The target was an arsenate reductase (glutaredoxin) from Bacteroidota. Its binding site spanned several loops and adjoining helices and was rich in basic side chains.

Target sequence: MAVKLYHNTRCSKSRDVCTILEKKKVKTEVIEYLKTPLTQKELKDLLKMLNMKASELVRKGEPLFKEKYQGKKLTEVQWIKALIENPILIERPIIVKDDKAIIGRPPEKVIEFLKK

Starting binder, a 125-residue nanobody: EVQLVESGGGLVQPGGSLRLSCAASGVDYDIDSMGWFRQAPGKGREFVATHTKGYFDSRTNYADSVKGRFTISRDNAGNSVYLQMNSLRAEDTAVYYCLFSDLDFGPDGAEYAYWGQGTQVTVSS

Residues were numbered sequentially along each chain, not by an antibody scheme. The site included target Arg10 to Asp16, Arg59 to Lys66, Ile88, Arg92 and Arg105. All structures and outcomes came from computation rather than measurement. Each mutant was built on and compared with the current lead, initially the starting binder.

Carrying Asp104Arg and Glu111Ala, the binder was predicted to be severely impaired in binding. In CDR3, Asp104 had formed a salt bridge with target Arg15, and Glu111 another with target Arg10. The mutant could not be placed reliably, plausibly because it removed both acids and brought a positive charge toward these arginines.

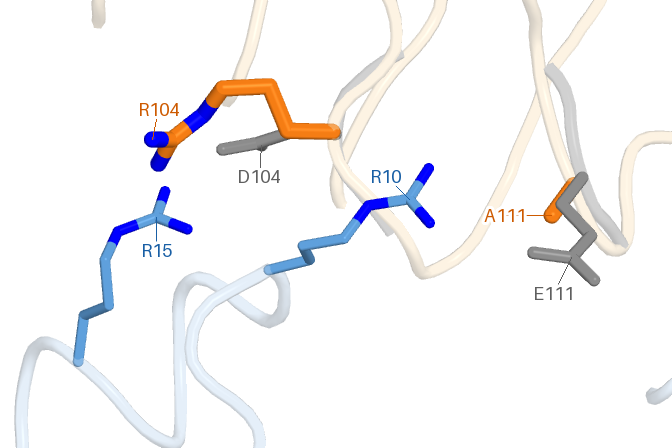
Asp104Arg and Glu111Ala laid onto the earlier pose near target Arg10 and Arg15, with old side chains gray, new ones orange and target residues blue. Only one of the repeated predictions is pictured each time, with dashes for its possible hydrogen bonds; the description keeps to bonds found in a majority of the models.

Predicted binding after Tyr29Arg was on par with that of the current lead, which was retained. This CDR1 position exchanged packing on target Gly61 for a salt bridge with Glu91, a gain perhaps offset by repulsion from target Arg59 and Arg105.

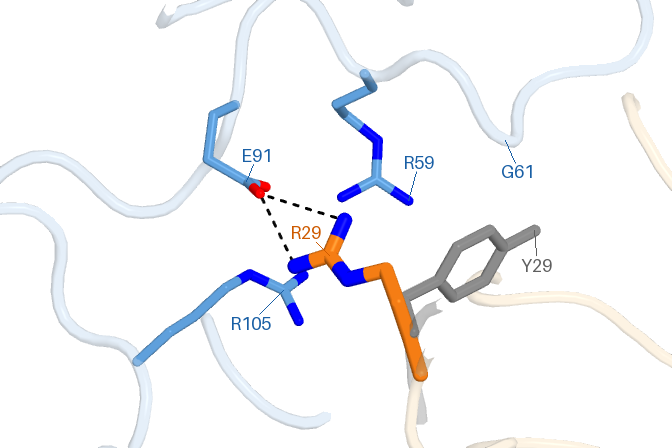
Tyr29Arg with target Arg59, Gly61, Glu91 and Arg105.

The computed effect of Asp28Ser, Tyr55Phe and Asp102Lys on binding was strongly negative. Binder Asp28 had made no steady contact, Tyr55 had rested against target Asp16, Pro107 and Glu108, and Asp102 had paired with target Arg59, Arg92 and Arg105. No dependable pose emerged. The charge reversal was the likeliest cause, although it was not isolated.

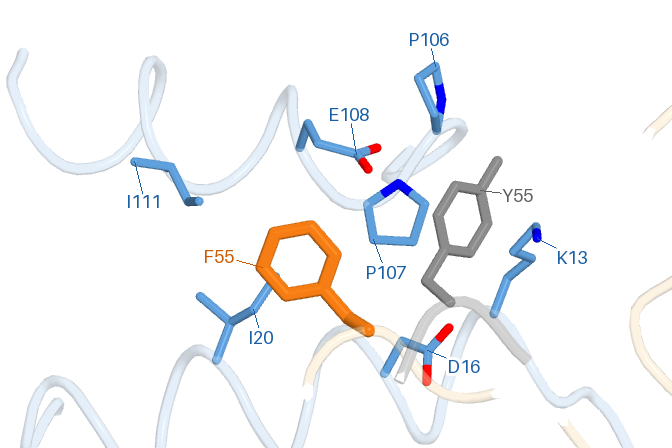
Tyr55Phe with target Asp16, Pro107 and Glu108.

With Phe56Asn applied, binding was predicted to be maintained, and the current lead stayed. The CDR2 ring had covered target Asp16, Thr19 and Ile20, whereas asparagine made no lasting contact, suggesting that this packing was dispensable.

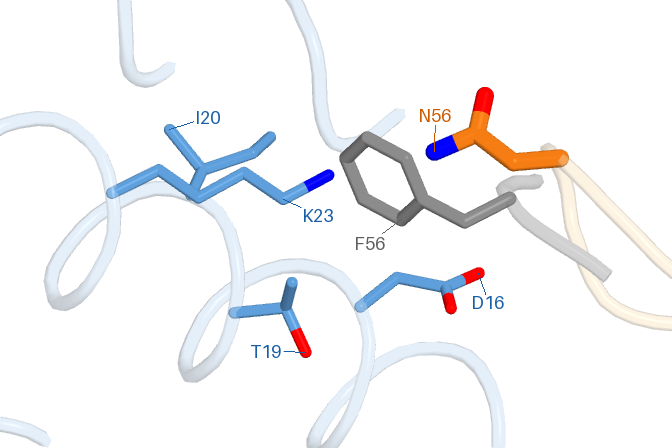
Phe56Asn with target Asp16, Thr19 and Ile20.

In terms of predicted binding, Asp102Leu and Glu111Gln made the binder inferior to the current lead. Neither neutral side chain could reproduce the original CDR3 salt bridges to the target's arginines, which may explain why the pose became uncertain.

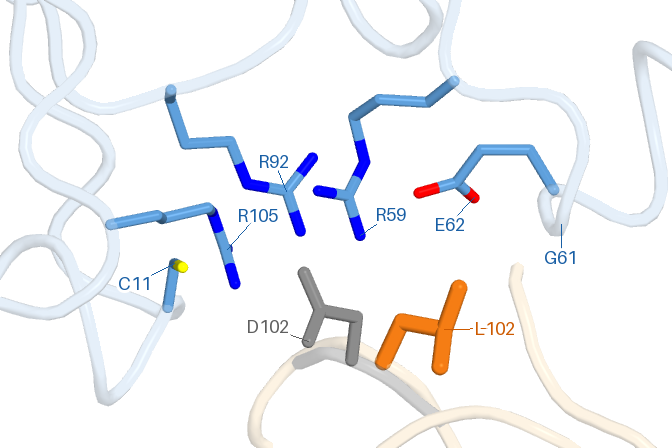
Asp102Leu with target Arg59, Arg92 and Arg105.

Carrying Asp32Ala and Phe56Lys, the binder was greatly impaired in modelled binding and had no reliable pose. Asp32 in CDR1 had hydrogen-bonded to target Ser12 and paired with Lys13. Alanine could supply neither side-chain interaction, and lysine added positive charge facing a basic site, so either substitution could have contributed.

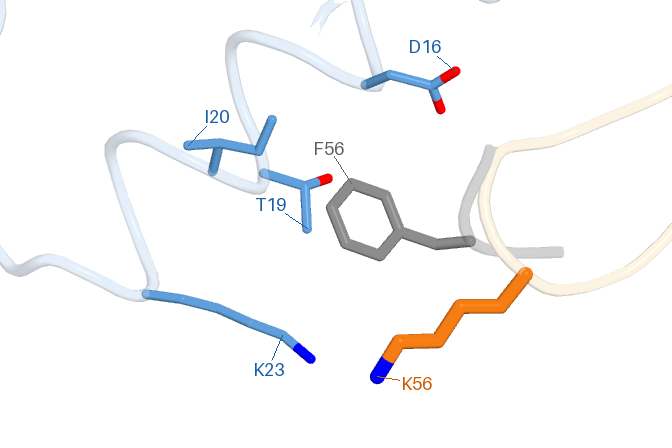
Phe56Lys with target Asp16, Ile20 and Lys23.

Predicted binding after Gly54Lys, Glu111Asn and Tyr112Trp was worse than that of the current lead. Binder Gly54 had grazed target Ser12 and Asp16, Glu111 had paired with Arg10, and Tyr112 had leaned on Ile88. Added bulk or a more positive charge may have interfered, but the mutant's placement was too uncertain to tell.

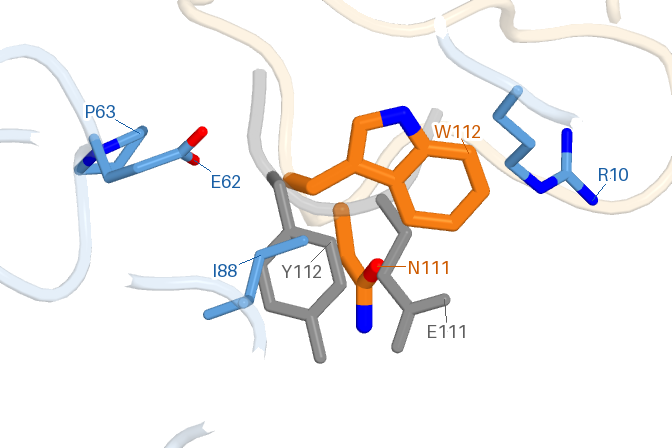
Tyr112Trp and Glu111Asn with target Arg10, Pro63 and Ile88.

The computed effect of Leu103Glu and Tyr114Leu on binding was negative. In CDR3, Leu103 had packed against target Arg10 and Cys11, while Tyr114 had lain across target Gly61, Glu62, Pro63 and Lys66, hydrogen-bonding to the backbone there. Without a trustworthy pose, the cost of losing that ring could not be separated from that of charging position 103.

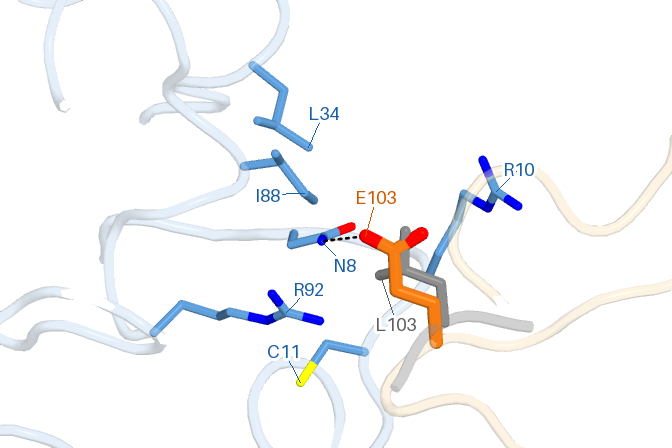
Leu103Glu with target Arg10, Cys11 and Ile88.

With Asp32His applied, binding was predicted to be reduced. No convincing pose was found, possibly because the rigid, largely neutral ring could not replace the aspartate's polar contacts with target Ser12 and Lys13.

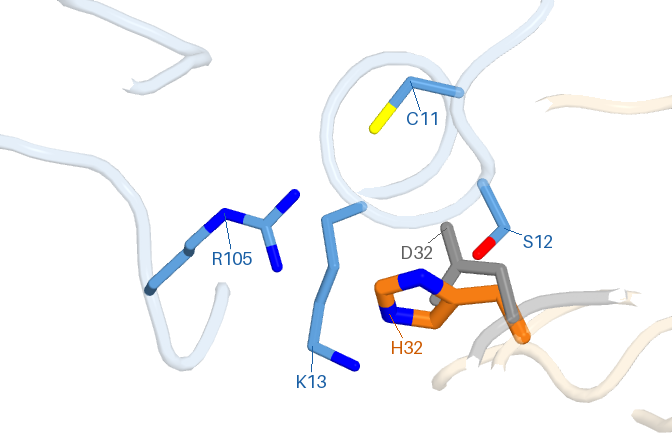
Asp32His with target Cys11, Ser12 and Lys13.

In terms of modelled binding, Arg59Lys in the binder's CDR2 left it level with the current lead and was not kept. Both side chains held a positive charge near target Arg15, so any repulsion probably persisted.

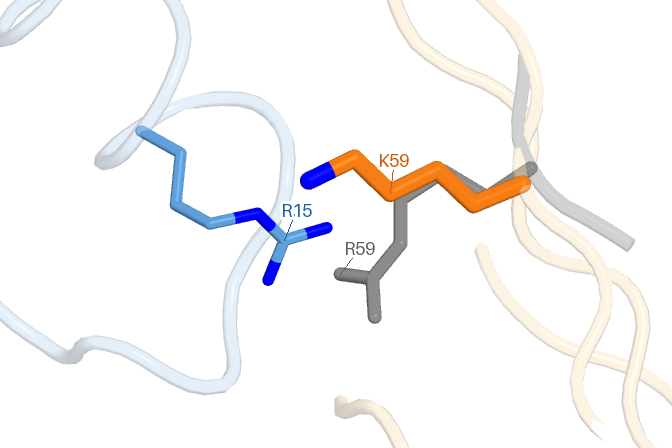
Binder Arg59Lys with target Arg15.

Carrying Asp32Gln, the binder was greatly improved in predicted binding and became the current lead. Glutamine gave up the salt bridge to target Lys13 but kept the hydrogen bonds to Ser12, added one to the Arg10 backbone and packed against Cys11 and Ser12. Its longer, neutral side chain, able to donate hydrogen bonds, apparently suited this backbone better. Elsewhere, binder Asp102 gained a backbone hydrogen bond to target Arg92 and no longer sat close to Glu62, while binder Glu111 lost its salt bridge.

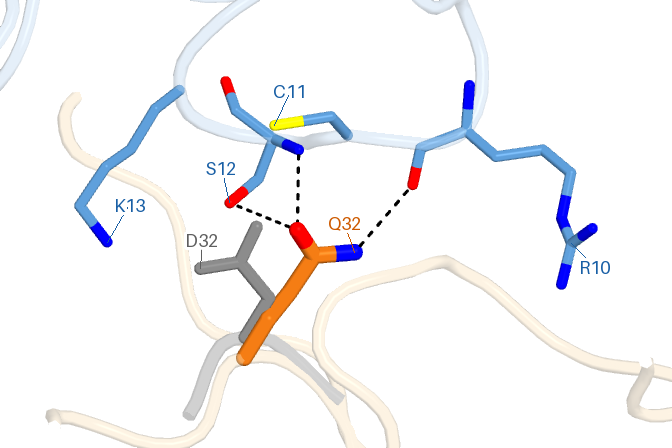
Asp32Gln with target Arg10, Cys11, Ser12 and Lys13.

Predicted binding after Tyr112Glu was better than that of the current lead, and the substitution was carried forward. Where tyrosine had rested on target Ile88, glutamate lay against Pro63 and Leu64 and hydrogen-bonded to the Leu64 backbone, seemingly outweighing its proximity to Glu62. Binder Leu103 shifted from target Cys11 to Ile88, and binder Glu111 regained its bridge to Arg10.

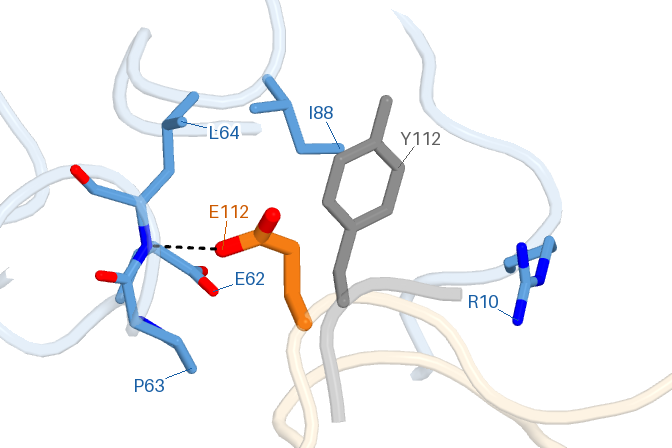
Tyr112Glu with target Glu62, Pro63, Leu64 and Ile88.

The computed effect of Asp104Ser on binding was strongly negative. The aspartate had packed against target Arg10, bonded to it backbone to backbone, and paired with Arg15. Serine left no reliable pose, suggesting that the carboxylate anchored this part of CDR3.

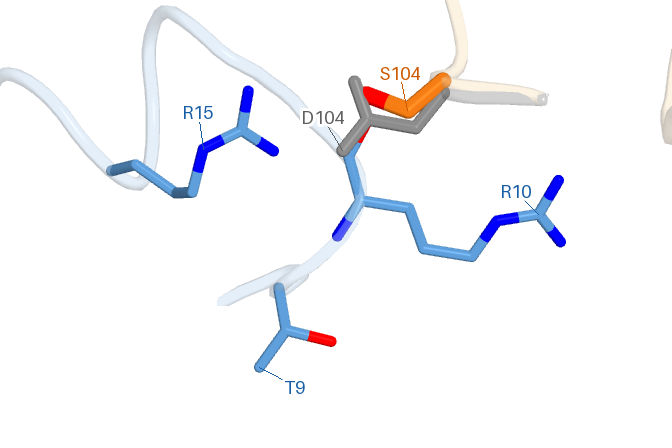
Asp104Ser laid onto the earlier pose near target Thr9, Arg10 and Arg15.

With Gln32Asp applied, binding was predicted to be sharply reduced. The reversion restored the salt bridge to target Lys13 but surrendered the Arg10 backbone bond and the packing on Cys11 and Ser12. Binder Asp102 also lost its backbone bond to target Arg92. Close fit thus appeared to matter more than charge pairing at position 32.

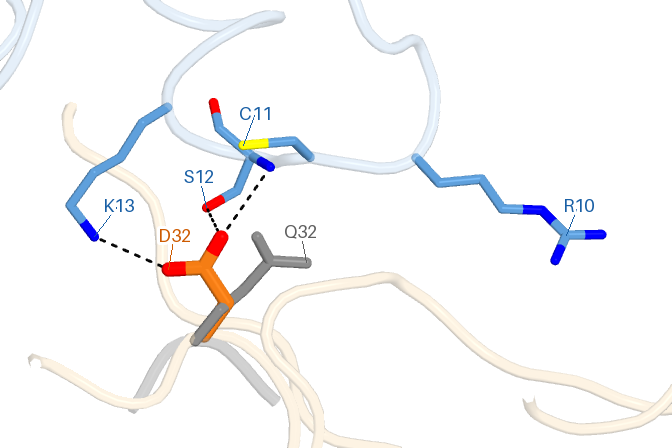
Gln32Asp with target Arg10, Cys11, Ser12 and Lys13.

In terms of predicted binding, Glu112Ala made the binder inferior to the current lead. Alanine only brushed target Glu62 and Pro63 and lost the Leu64 backbone bond, while binder Leu103 returned from target Ile88 to Cys11. Glutamate therefore seemed to contribute through its own contacts, beyond simply removing the tyrosine's bulk.

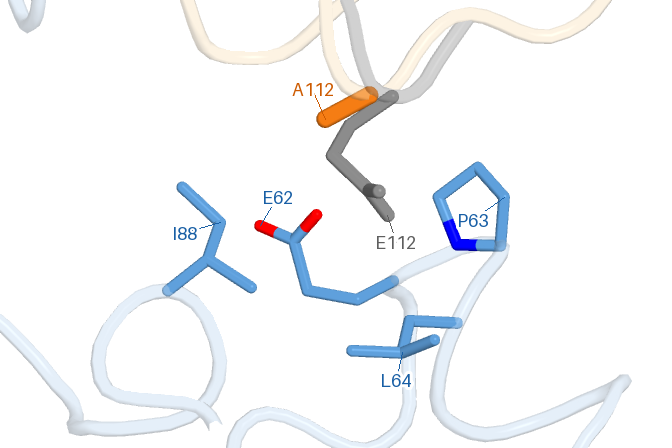
Glu112Ala with target Glu62, Pro63 and Leu64.

Carrying Gly54Ser and Leu103Gln, the binder was improved in modelled binding and became the current lead. Serine turned a glancing CDR2 contact with target Asp16 into a hydrogen bond. Glutamine preserved the leucine's packing on target Arg10 and Ile88 and added a hydrogen bond to Asn8. Either new bond could have contributed to the gain, which came although binder Asp102 lost its bridge to target Arg105.

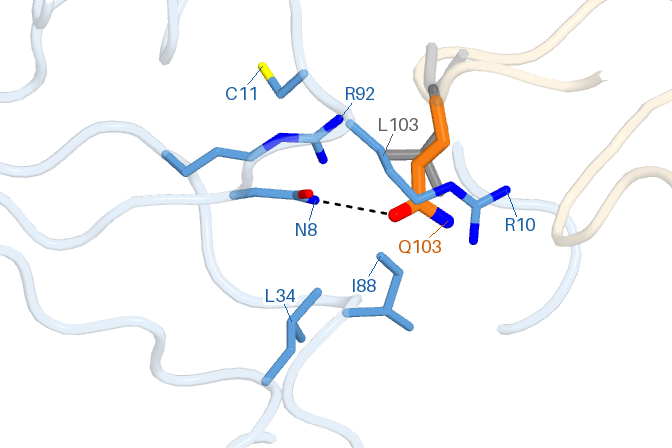
Leu103Gln with target Asn8, Arg10 and Ile88.

Predicted binding after Asp104Glu and Glu111Leu was far worse than that of the current lead. Glu104 retained the bridge to target Arg15 and the backbone pairing with Arg10 but lost a further hydrogen bond to Arg10. Leu111 scarcely reached that arginine, forfeiting a salt bridge. A weaker hold on Arg10 was a plausible cause, though neither substitution was tested alone.

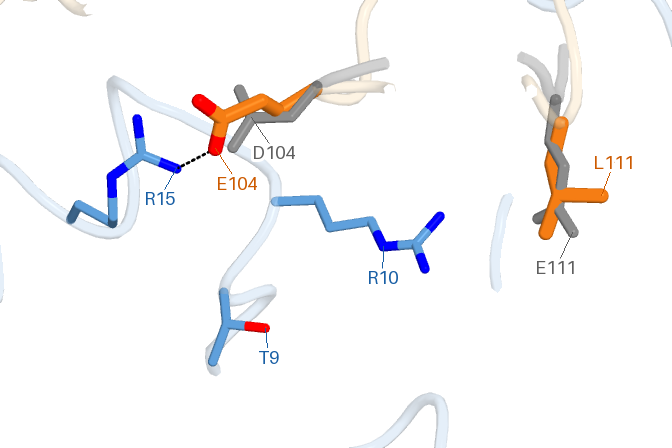
Asp104Glu and Glu111Leu with target Thr9, Arg10 and Arg15.

The computed effect of Tyr29His, Arg59Trp and Tyr114Trp on binding was positive, and all three were kept. Trp114 maintained the hydrogen bond to the target Gly61 backbone and extended its packing from Pro63 to Glu62 and Lys66. Binder Trp59 made only light contact but removed a like charge beside target Arg15, while His29 loosened the contact with Gly61. In CDR2, Ser54 gained packing on target Ser12 and Tyr55 on Lys13, and Phe56 traded Thr19 for Pro107. Broader packing and reduced repulsion were both possible explanations.

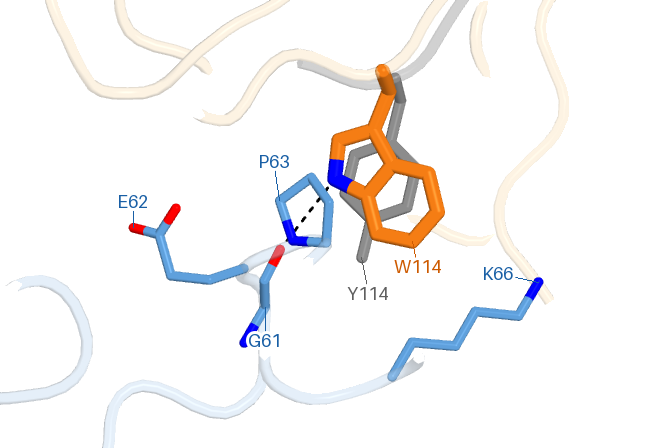
Tyr114Trp with target Gly61, Glu62, Pro63 and Lys66.

This mutant was the best design overall, with a confidently modelled interface and far better predicted binding than the start. It carried Tyr29His, Asp32Gln, Gly54Ser, Arg59Trp, Leu103Gln, Tyr112Glu and Tyr114Trp.

Final sequence: EVQLVESGGGLVQPGGSLRLSCAASGVDHDIQSMGWFRQAPGKGREFVATHTKSYFDSWTNYADSVKGRFTISRDNAGNSVYLQMNSLRAEDTAVYYCLFSDQDFGPDGAEEAWWGQGTQVTVSS

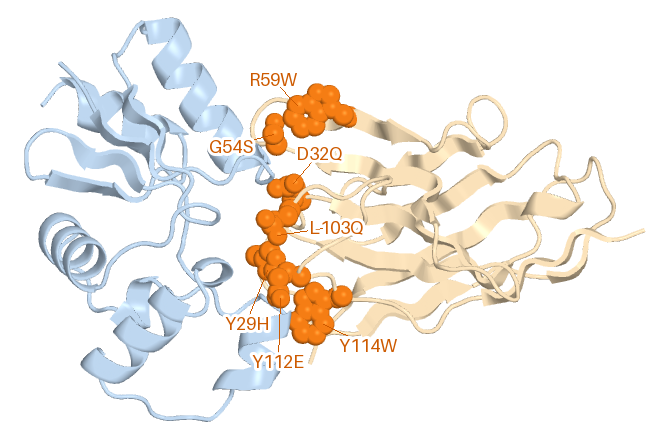
The final complex, with the target pale blue, the binder pale orange and side chains that differ from the start as orange spheres.

Overall, the predictions favored an acidic CDR3 facing the target's arginines, together with polar side chains long enough to reach its backbone. Single substitutions gave the clearest support to binder Asp104 against target Arg10 and Arg15, Gln32 against Arg10 to Ser12, and Glu112 against Pro63 and Leu64. Combined substitutions suggested, less firmly, acids at binder positions 102 and 111, neutral hydrogen-bonding groups at 54 and 103, a large aromatic ring at 114 and an uncharged residue at 59. Positions 29 and 56 tolerated some change. The predictions disfavored aspartate or histidine at 32, trimming 112 to alanine, and every mutant that replaced Asp102 or Asp104, whether the charge was reversed, removed or held on a longer side chain.